Mutations in a nanobody directed at a cyanobacterial DUF4440 protein

The nanobody covered a mixed surface on its target, a DUF4440 domain-containing protein from Cyanobacteriota: a helix bearing charged and nonpolar side chains, a neighbouring hydrophobic patch of strands, and flanking loops. All structures and binding outcomes described here were computed, not measured.

Target sequence: MNSVMIETIRNFSKRWNEMSATKNLSGMVALYATDTLWLPPNDARSIGTIAVRETYERLFQAQNISLVHTTDNIMVSKLGDMATEIGAYELSMDTPQGEFKDKGKYFFLLIKVDGEWKIAADMFNSDKPVLEQRS

Starting nanobody: EVQLQESGGGLVQAGGSLRLSCAASGRTDDIRAMGWFRQAPGKEREFVAEILFTFNVPYYADSVKGRFTISRDNAKNTVYLQMNSLKPEDTAVYYCAAKLLGRKGYGYWGQGTQVTVSS

Here is the predicted structure of the unmutated complex.
Amino acid sequence: MNSVMIETIRNFSKRWNEMSATKNLSGMVALYATDTLWLPPNDARSIGTIAVRETYERLFQAQNISLVHTTDNIMVSKLGDMATEIGAYELSMDTPQGEFKDKGKYFFLLIKVDGEWKIAADMFNSDKPVLEQRS
Amino acid sequence: EVQLQESGGGLVQAGGSLRLSCAASGRTDDIRAMGWFRQAPGKEREFVAEILFTFNVPYYADSVKGRFTISRDNAKNTVYLQMNSLKPEDTAVYYCAAKLLGRKGYGYWGQGTQVTVSS
């Protein structure tokens, strides 16, 4: 296990949180590989950064939006050219109906592109149970 | 491409409730948000509610504060608008709309369903 490499991925995660906290859309999108896989729950997957940009653009329009990642686990390949990051997310915002909250987990596949770490795949889902019963 | 079918409109007394439905069909894989807009006679179309498919985040106009709830049944490609505590000023044609990946704004619209709230 390369402790320098793990610290580099922790710094990447700090940059992700900084882009989220400052609502920096271009900076956020720049963390994703150009052919990134966007893997949301219960929806079709997509390839490329258009889905990333459009999602965060809309989220950043919400009043008092907060989306924070907490890193739980980092693994780095033997060659140091790929990594995984697993963690938890917490999302909150104000709505006219009151505060909207969600929490869940995310999985990043990270690759090194021209010396920079980029998200090659982003999979996530809520910790809330799916309601089978009301349908 | 994408077809949107509204249902559930009608006449209701003030204080009453209605539930609007919008079913999406056709090439739905690229839908990323669905929402409701309304237009009263002589007024511009106004935003009512939207659900962003990522995180199922709801957005609402202030005018429907605490009264309307948007929800989604992903298995049926259907979005609902539960309208409670209806007021005469909610009288309008309600339109369902869909926002597709990579397209500006709402590119697909339903035909509209009339909601009339009488006092």
């Amino acid at each position: 296990m390369n402790s320098v490499m793990i610290e580099t991925i922790r710094n990447f995660s700090k940059r992700w949180n900084e882009m989220s906290a400052t609502k920096n859309l271009s900076g956020m999108v720049a963390l994703y590989a150009t052919d990134t896989l966007w893997l949301p729950p219960n929806d079709a997957r997509s390839i490329g950064t258009i889905a990333v940009r459009e999602t965060y653009e809309r989220l950043f329009q919400a009043q008092n939006i907060s989306l924070v990642h907490t890193t739980d686990n980092i693994m780095v390949s033997k060659l140091g050219d790929m990594a995984t990051e697993i963690g938890a997310y917490e999302l909150s915002m104000d709505t006219p109906q009151g505060e909207f909250k969600d929490k869940g987990k995310y999985f990043f596949l990270l690759i090194k592109v021209d010396g920079e770490w980029k998200i090659a795949a982003d999979m996530f889902n809520s910790d809330k149970p799916v309601l089978e019963q009301r349908s | 491409e994408v077809q949107l079918q509204e249902s559930g409109g009608g006449l209701v007394q003030a204080g009453g409730s209605l539930r609007l439905s919008c079913a999406a069909s056709g090439r739905t894989d690229d839908i990323r948000a669905m929402g409701w807009f309304r237009q009263a006679p002589g007024k511009e179309r106004e935003f009512v509610a939207e659900i962003l498919f990522t995180f199922n985040v709801p957005y609402y106009a202030d005018s429907v504060k605490g009264r309307f709830t948007i929800s989604r049944d992903n298995a049926k490609n259907t979005v609902y608008l539960q309208m409670n505590s209806l007021k005469p000023e909610d009288t309008a044609v309600y339109y369902c709309a869909a926002k597709l990946l990579g397209r500006k704004g709402y590119g697909y619209w339903g035909q509209g369903t009339q909601v009339t709230v009488s006092s």

Residues are numbered sequentially along each chain, not by an antibody scheme. The binder's CDR2 lay across the helix and strands, CDR3 met the helix at target I50, A51 and E54, and the framework reached loops around target D43 and Q97. Each trial was compared with the working design, the best so far, which changed only where stated.

Trial 1. F55I with G102W came out far behind in the prediction. Binder F55, in CDR2, had nestled against target L59, Y89, L91 and F124, while the backbone of G102, in CDR3, hydrogen-bonded to target E54. The variant could not be placed reliably. Losing an aromatic ring or adding bulk near the helix could each have been responsible.

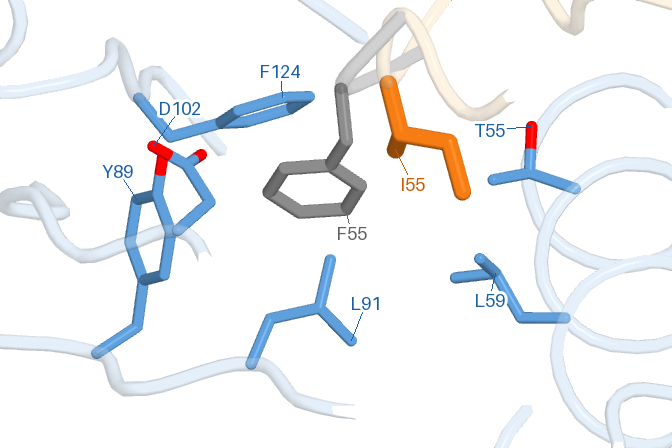
F55I laid onto the earlier pose near target L59, Y89, L91 and F124, with the old side chain gray, the new one orange and target residues blue. The close-ups each come from a single predicted structure, whose polar contacts are dashed; the text counts only contacts that most of the models share.

Trial 2. L52F was expected to hurt badly. The CDR2 leucine had rested on target R58 and L59, whereas phenylalanine touched T55 and R58 instead. Binder Y59 also lost contact with target A62. A rigid ring may have fitted poorly against this part of the helix.

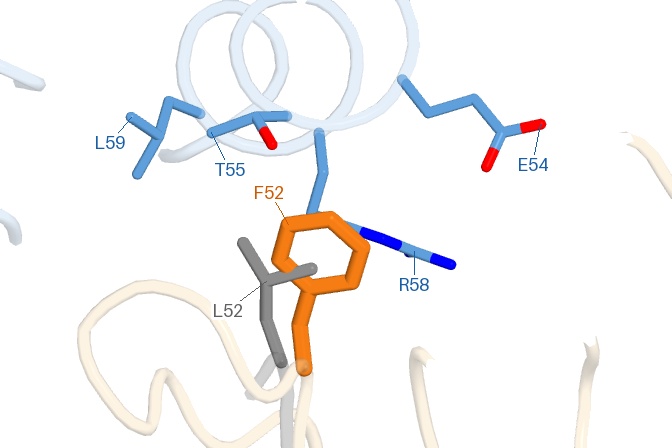
L52F beside target T55, R58 and L59.

Trial 3. L101R fell far behind in the prediction. This CDR3 leucine had covered target I50 and A51, and no dependable pose emerged with arginine. A charged group probably made a poor partner for these nonpolar residues, despite the nearby target E54.

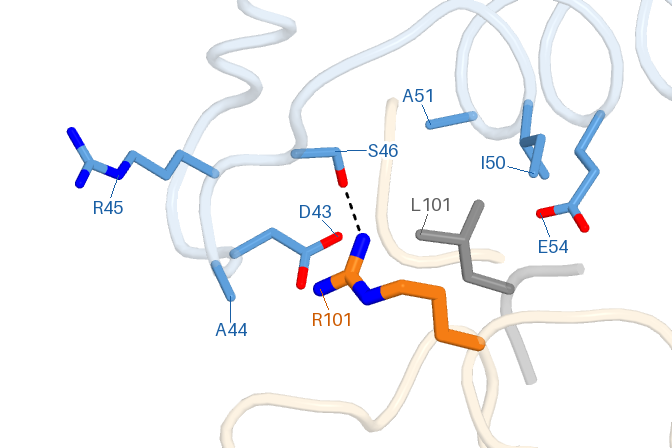
L101R near target I50, A51 and E54.

Trial 4. For Y59A, the prediction was a large setback. Binder Y59, in CDR2, had lain against target R58 and A62 and hydrogen-bonded to the R58 backbone. Alanine left the binding mode uncertain. It removed both ring and hydroxyl, so their contributions could not be separated.

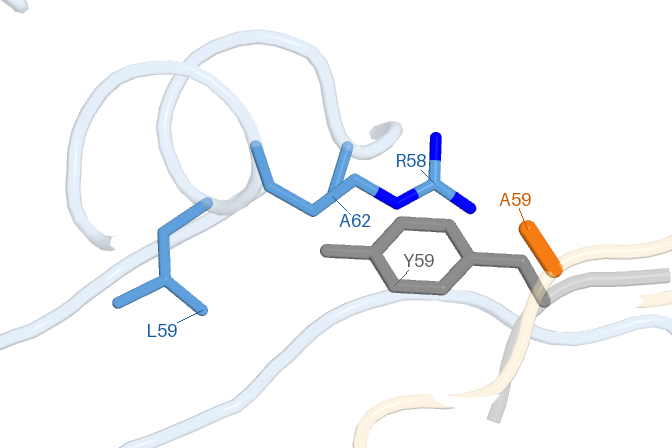
Y59A with target R58, L59 and A62.

Trial 5. Y59E was also expected to hurt greatly, and gave no trustworthy pose. Glutamate could in principle pair with target R58, but that possibility apparently did not replace the tyrosine's broad contact with R58 and A62.

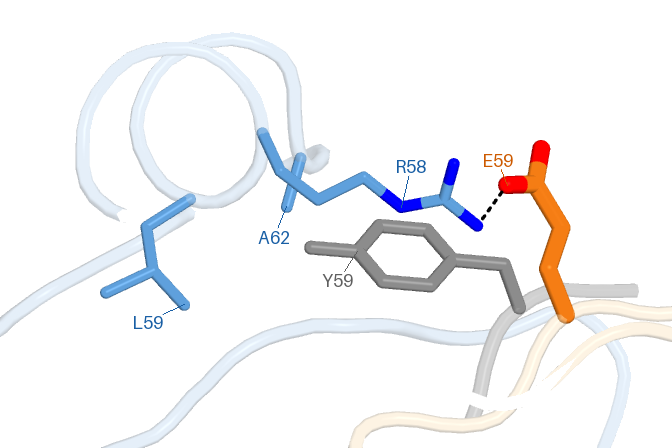
Y59E next to target R58, L59 and A62.

Trial 6. F55G with L100V ranked far behind in the prediction. Glycine removed the binder side chain that filled the patch around target Y89 and F124, whereas binder L100, in CDR3, had only grazed target E54. The complex was not reliably modelled. The lost ring seemed the likelier cause, although neither mutation was tested alone.

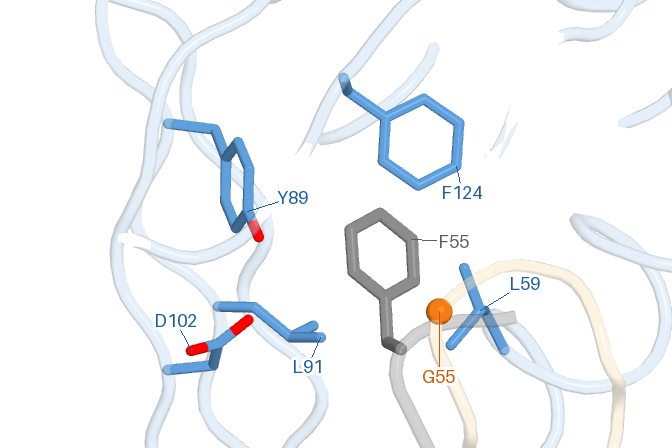
F55G at target L59, Y89, L91 and F124.

Trial 7. Together, Y59R and L101S were expected to hurt severely. In the starting pose, the first would put a positive charge beside target R58, and the second would leave a small polar group over target I50 and A51. Either might explain why no convincing pose was found.

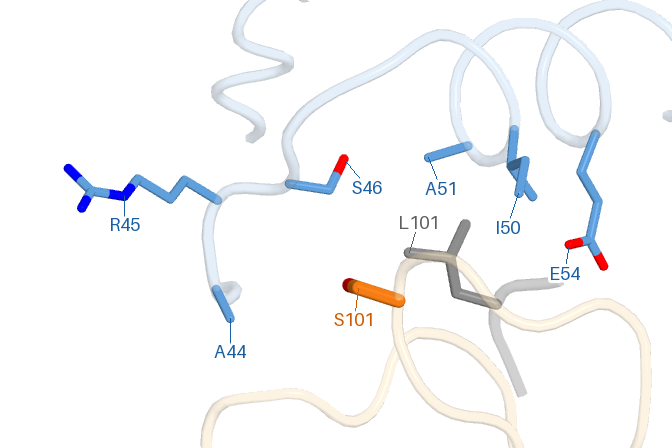
L101S near target I50, A51 and E54.

Trial 8. The prediction put F55P with Y59R far behind. Both CDR2 rings were lost, one from the target's hydrophobic patch and one from beside its R58, and the placement became uncertain. Proline also restricts the backbone and could have distorted the loop.

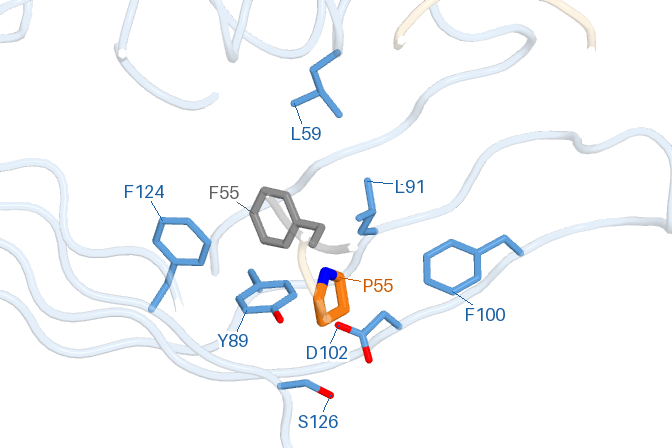
F55P among target L59, Y89, L91 and F124.

Trial 9. Y59N came out far behind in the prediction, without a reliable pose. Asparagine can form hydrogen bonds, but it is shorter than tyrosine and offers little nonpolar surface to target R58 and A62. Polarity alone appeared insufficient here.

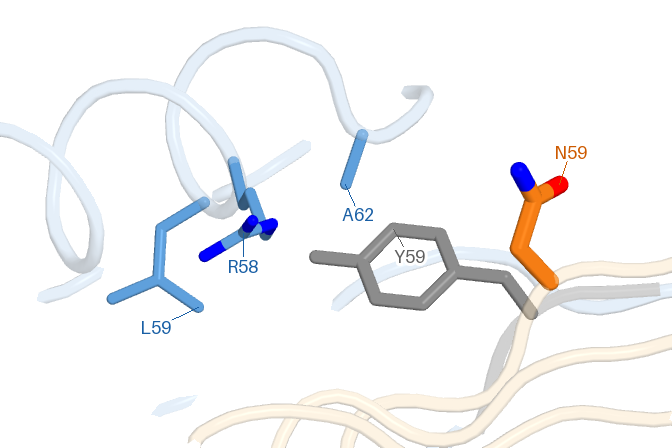
Y59N facing target R58, L59 and A62.

Trial 10. V57I with L100G was expected to hurt heavily. Binder V57, in CDR2, had sat against target M93 and F100, while binder L100 made only marginal contact with target E54. No pose was well supported. Isoleucine might have crowded the site, or glycine might have loosened CDR3.

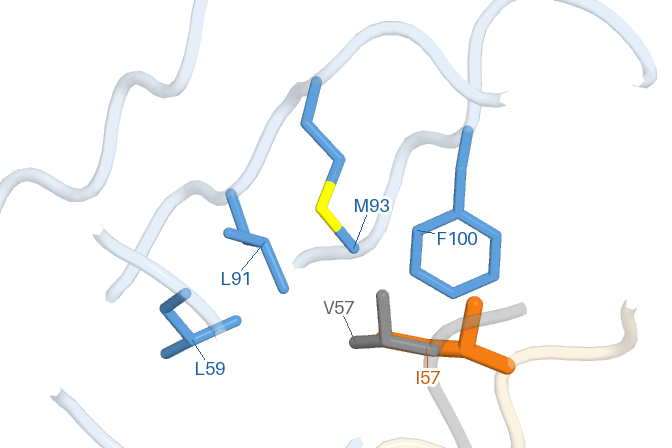
V57I near target L59, L91, M93 and F100.

Trial 11. D30S with R32K, both in CDR1, came out behind in the prediction. Neither residue at binder position 30 held a steady contact. R32 had brushed target A44, R45 and S46, and lysine similarly brushed D43, A44 and S46. Binder D29 lost its contact with target A44, which may have contributed. Binder K99 was no longer close to the like charge of target R58, but any relief did not yield a net gain.

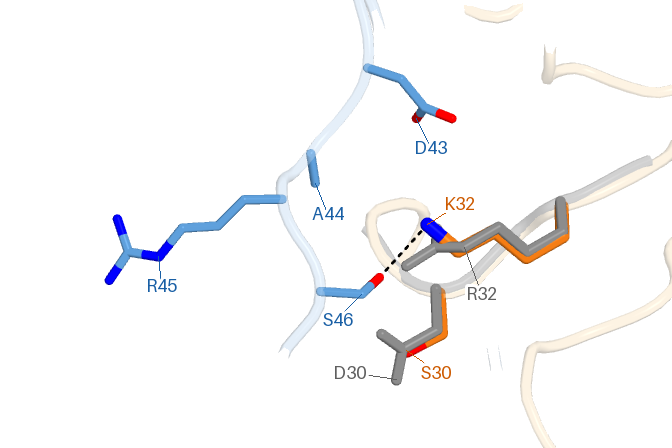
R32K and D30S by target D43, A44, R45 and S46.

Trial 12. On its own, G102S was expected to hurt greatly. The binder glycine had hydrogen-bonded to target E54 through its backbone, and serine left the pose in doubt. This suggested either little room for a side chain or a backbone conformation that only glycine adopts readily.

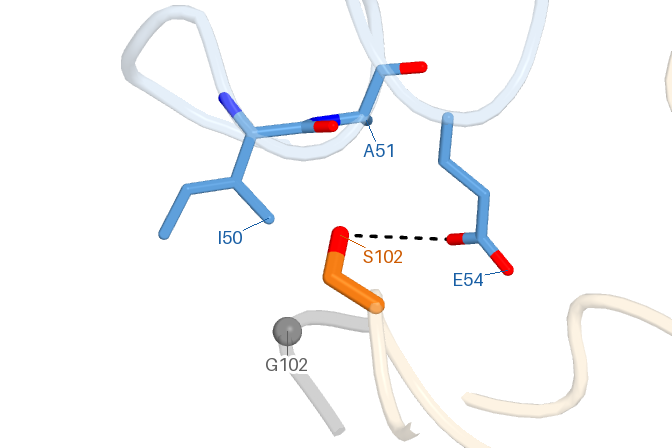
G102S beside target I50, A51 and E54.

Trial 13. E50K dropped far behind in the prediction. Binder E50, in CDR2, had formed a salt bridge with target R58, and the lysine variant could not be positioned with confidence. Charge reversal probably turned attraction into repulsion where binder K99 already placed a positive charge.

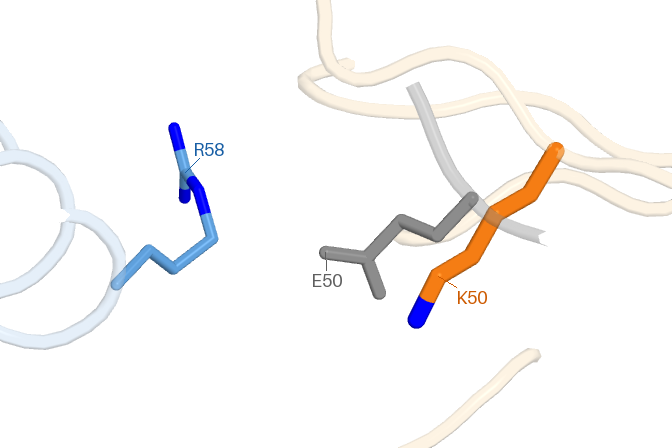
E50K opposite target R58.

Trial 14. L52M came out ahead in the prediction and became the working design. Methionine touched target R58 and L59, just as leucine had, so the contacts did not explain the gain. Its flexible, unbranched chain may have followed the helix surface better than leucine or phenylalanine.

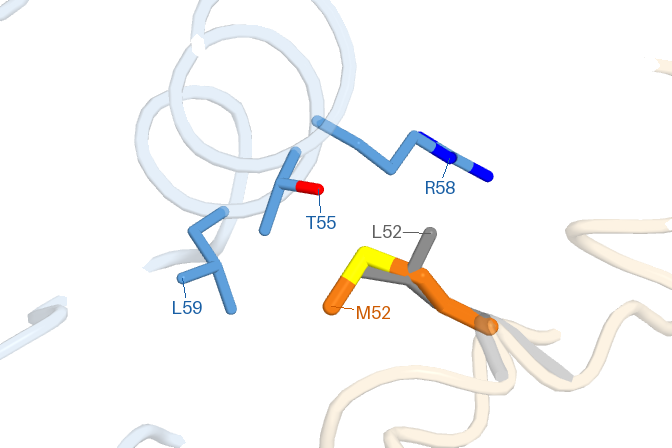
L52M against target T55, R58 and L59.

Trial 15. Y59L, added to the M52 design, was expected to hurt badly. Leucine scarcely reached target R58, losing the tyrosine's packing and its hydrogen bond to that residue's backbone. Binder M52 gained contact with target T55, but binder T54 lost it. Binder P58 also left target F100, and the bond from the binder's G66 backbone to target Q97 disappeared. Hydrophobicity without a ring seemed unable to keep this region seated.

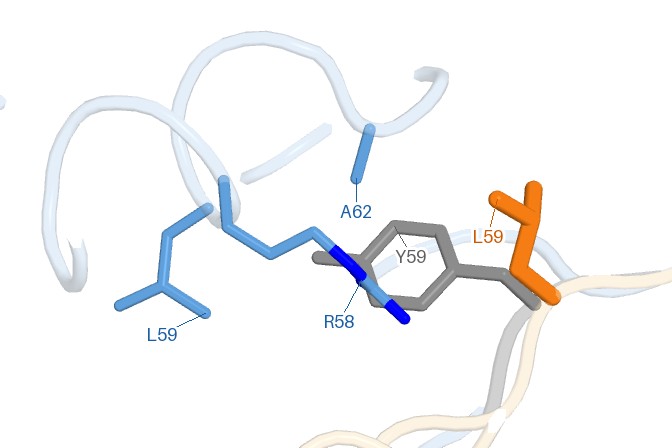
Y59L alongside target R58, L59 and A62.

Trial 16. F55Y with Y59F was expected to help, and both were carried into the working design. Binder Y55 kept its contacts with target L59, Y89, L91 and F124 and added L67. Binder F59 gave up the hydrogen bond but packed against target R58, A62 and M93, where the preceding design's tyrosine had packed only against R58. Binder V57 also reached target L59, and the binder's V64 backbone bonded to target Q97. Broader packing plausibly explained the gain, though neither mutation could be credited alone. The hydroxyl at binder position 59 was dispensable in this combination.

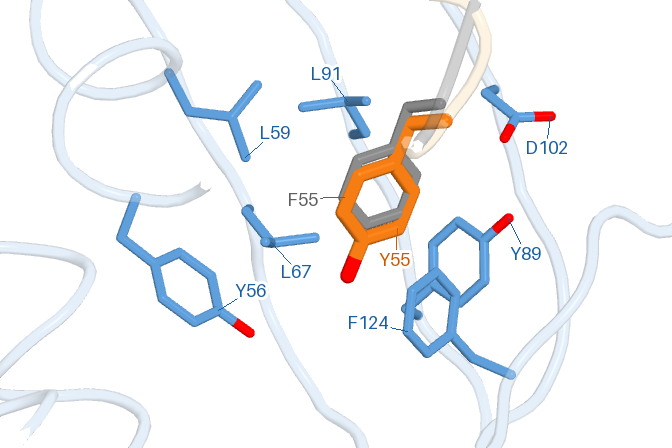
F55Y among target L59, L67, Y89, L91 and F124.

Trial 17. V57I, this time alone, came out behind in the prediction. Isoleucine kept contact with target M93 and F100 but lost L59. Although binder M52 gained target T55, the binder's Y55, F59 and V64 lost their respective contacts with target L67, A62 and Q97. The extra carbon may have nudged CDR2 out of its close fit.

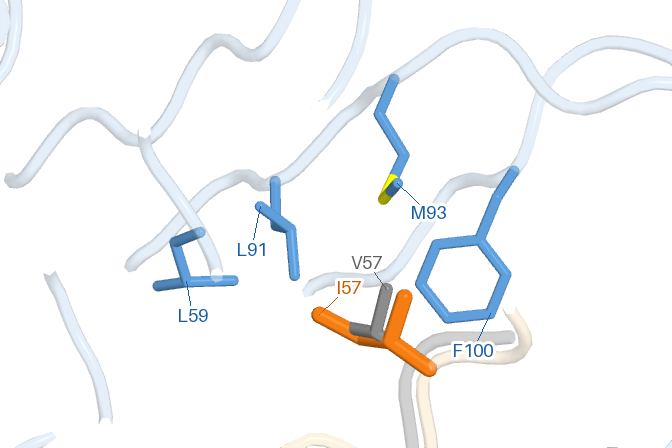
V57I beside target L59, L91, M93 and F100.

The best design overall carried L52M, F55Y and Y59F. It came out far ahead of the starting nanobody in the prediction, with a confidently modelled interface.

Final nanobody: EVQLQESGGGLVQAGGSLRLSCAASGRTDDIRAMGWFRQAPGKEREFVAEIMFTYNVPFYADSVKGRFTISRDNAKNTVYLQMNSLKPEDTAVYYCAAKLLGRKGYGYWGQGTQVTVSS

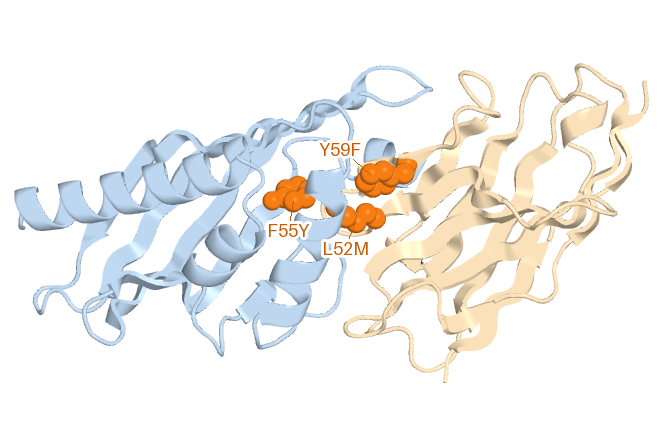
The final complex, with the target pale blue, the binder pale orange and the L52M, F55Y and Y59F side chains as orange spheres.

For this target, the predictions favored an interface centred on CDR2, with aromatic rings at binder position 55, over the hydrophobic patch, and position 59, beside target R58. Tyrosine and phenylalanine, respectively, were the best pair tried. Methionine was preferred at binder position 52, compact valine at 57, and glutamate at 50 to pair with target R58. In CDR3, the predictions favored keeping leucine at 101 over target I50 and A51, and glycine at 102 beside target E54. Framework contacts with target D43 and Q97 were present in both the starting and final designs, but those binder positions were not varied. The changes to avoid were loss of either ring, extra bulk at binder positions 57 and 102, phenylalanine at 52, and positive charge facing target R58 or replacing binder L101.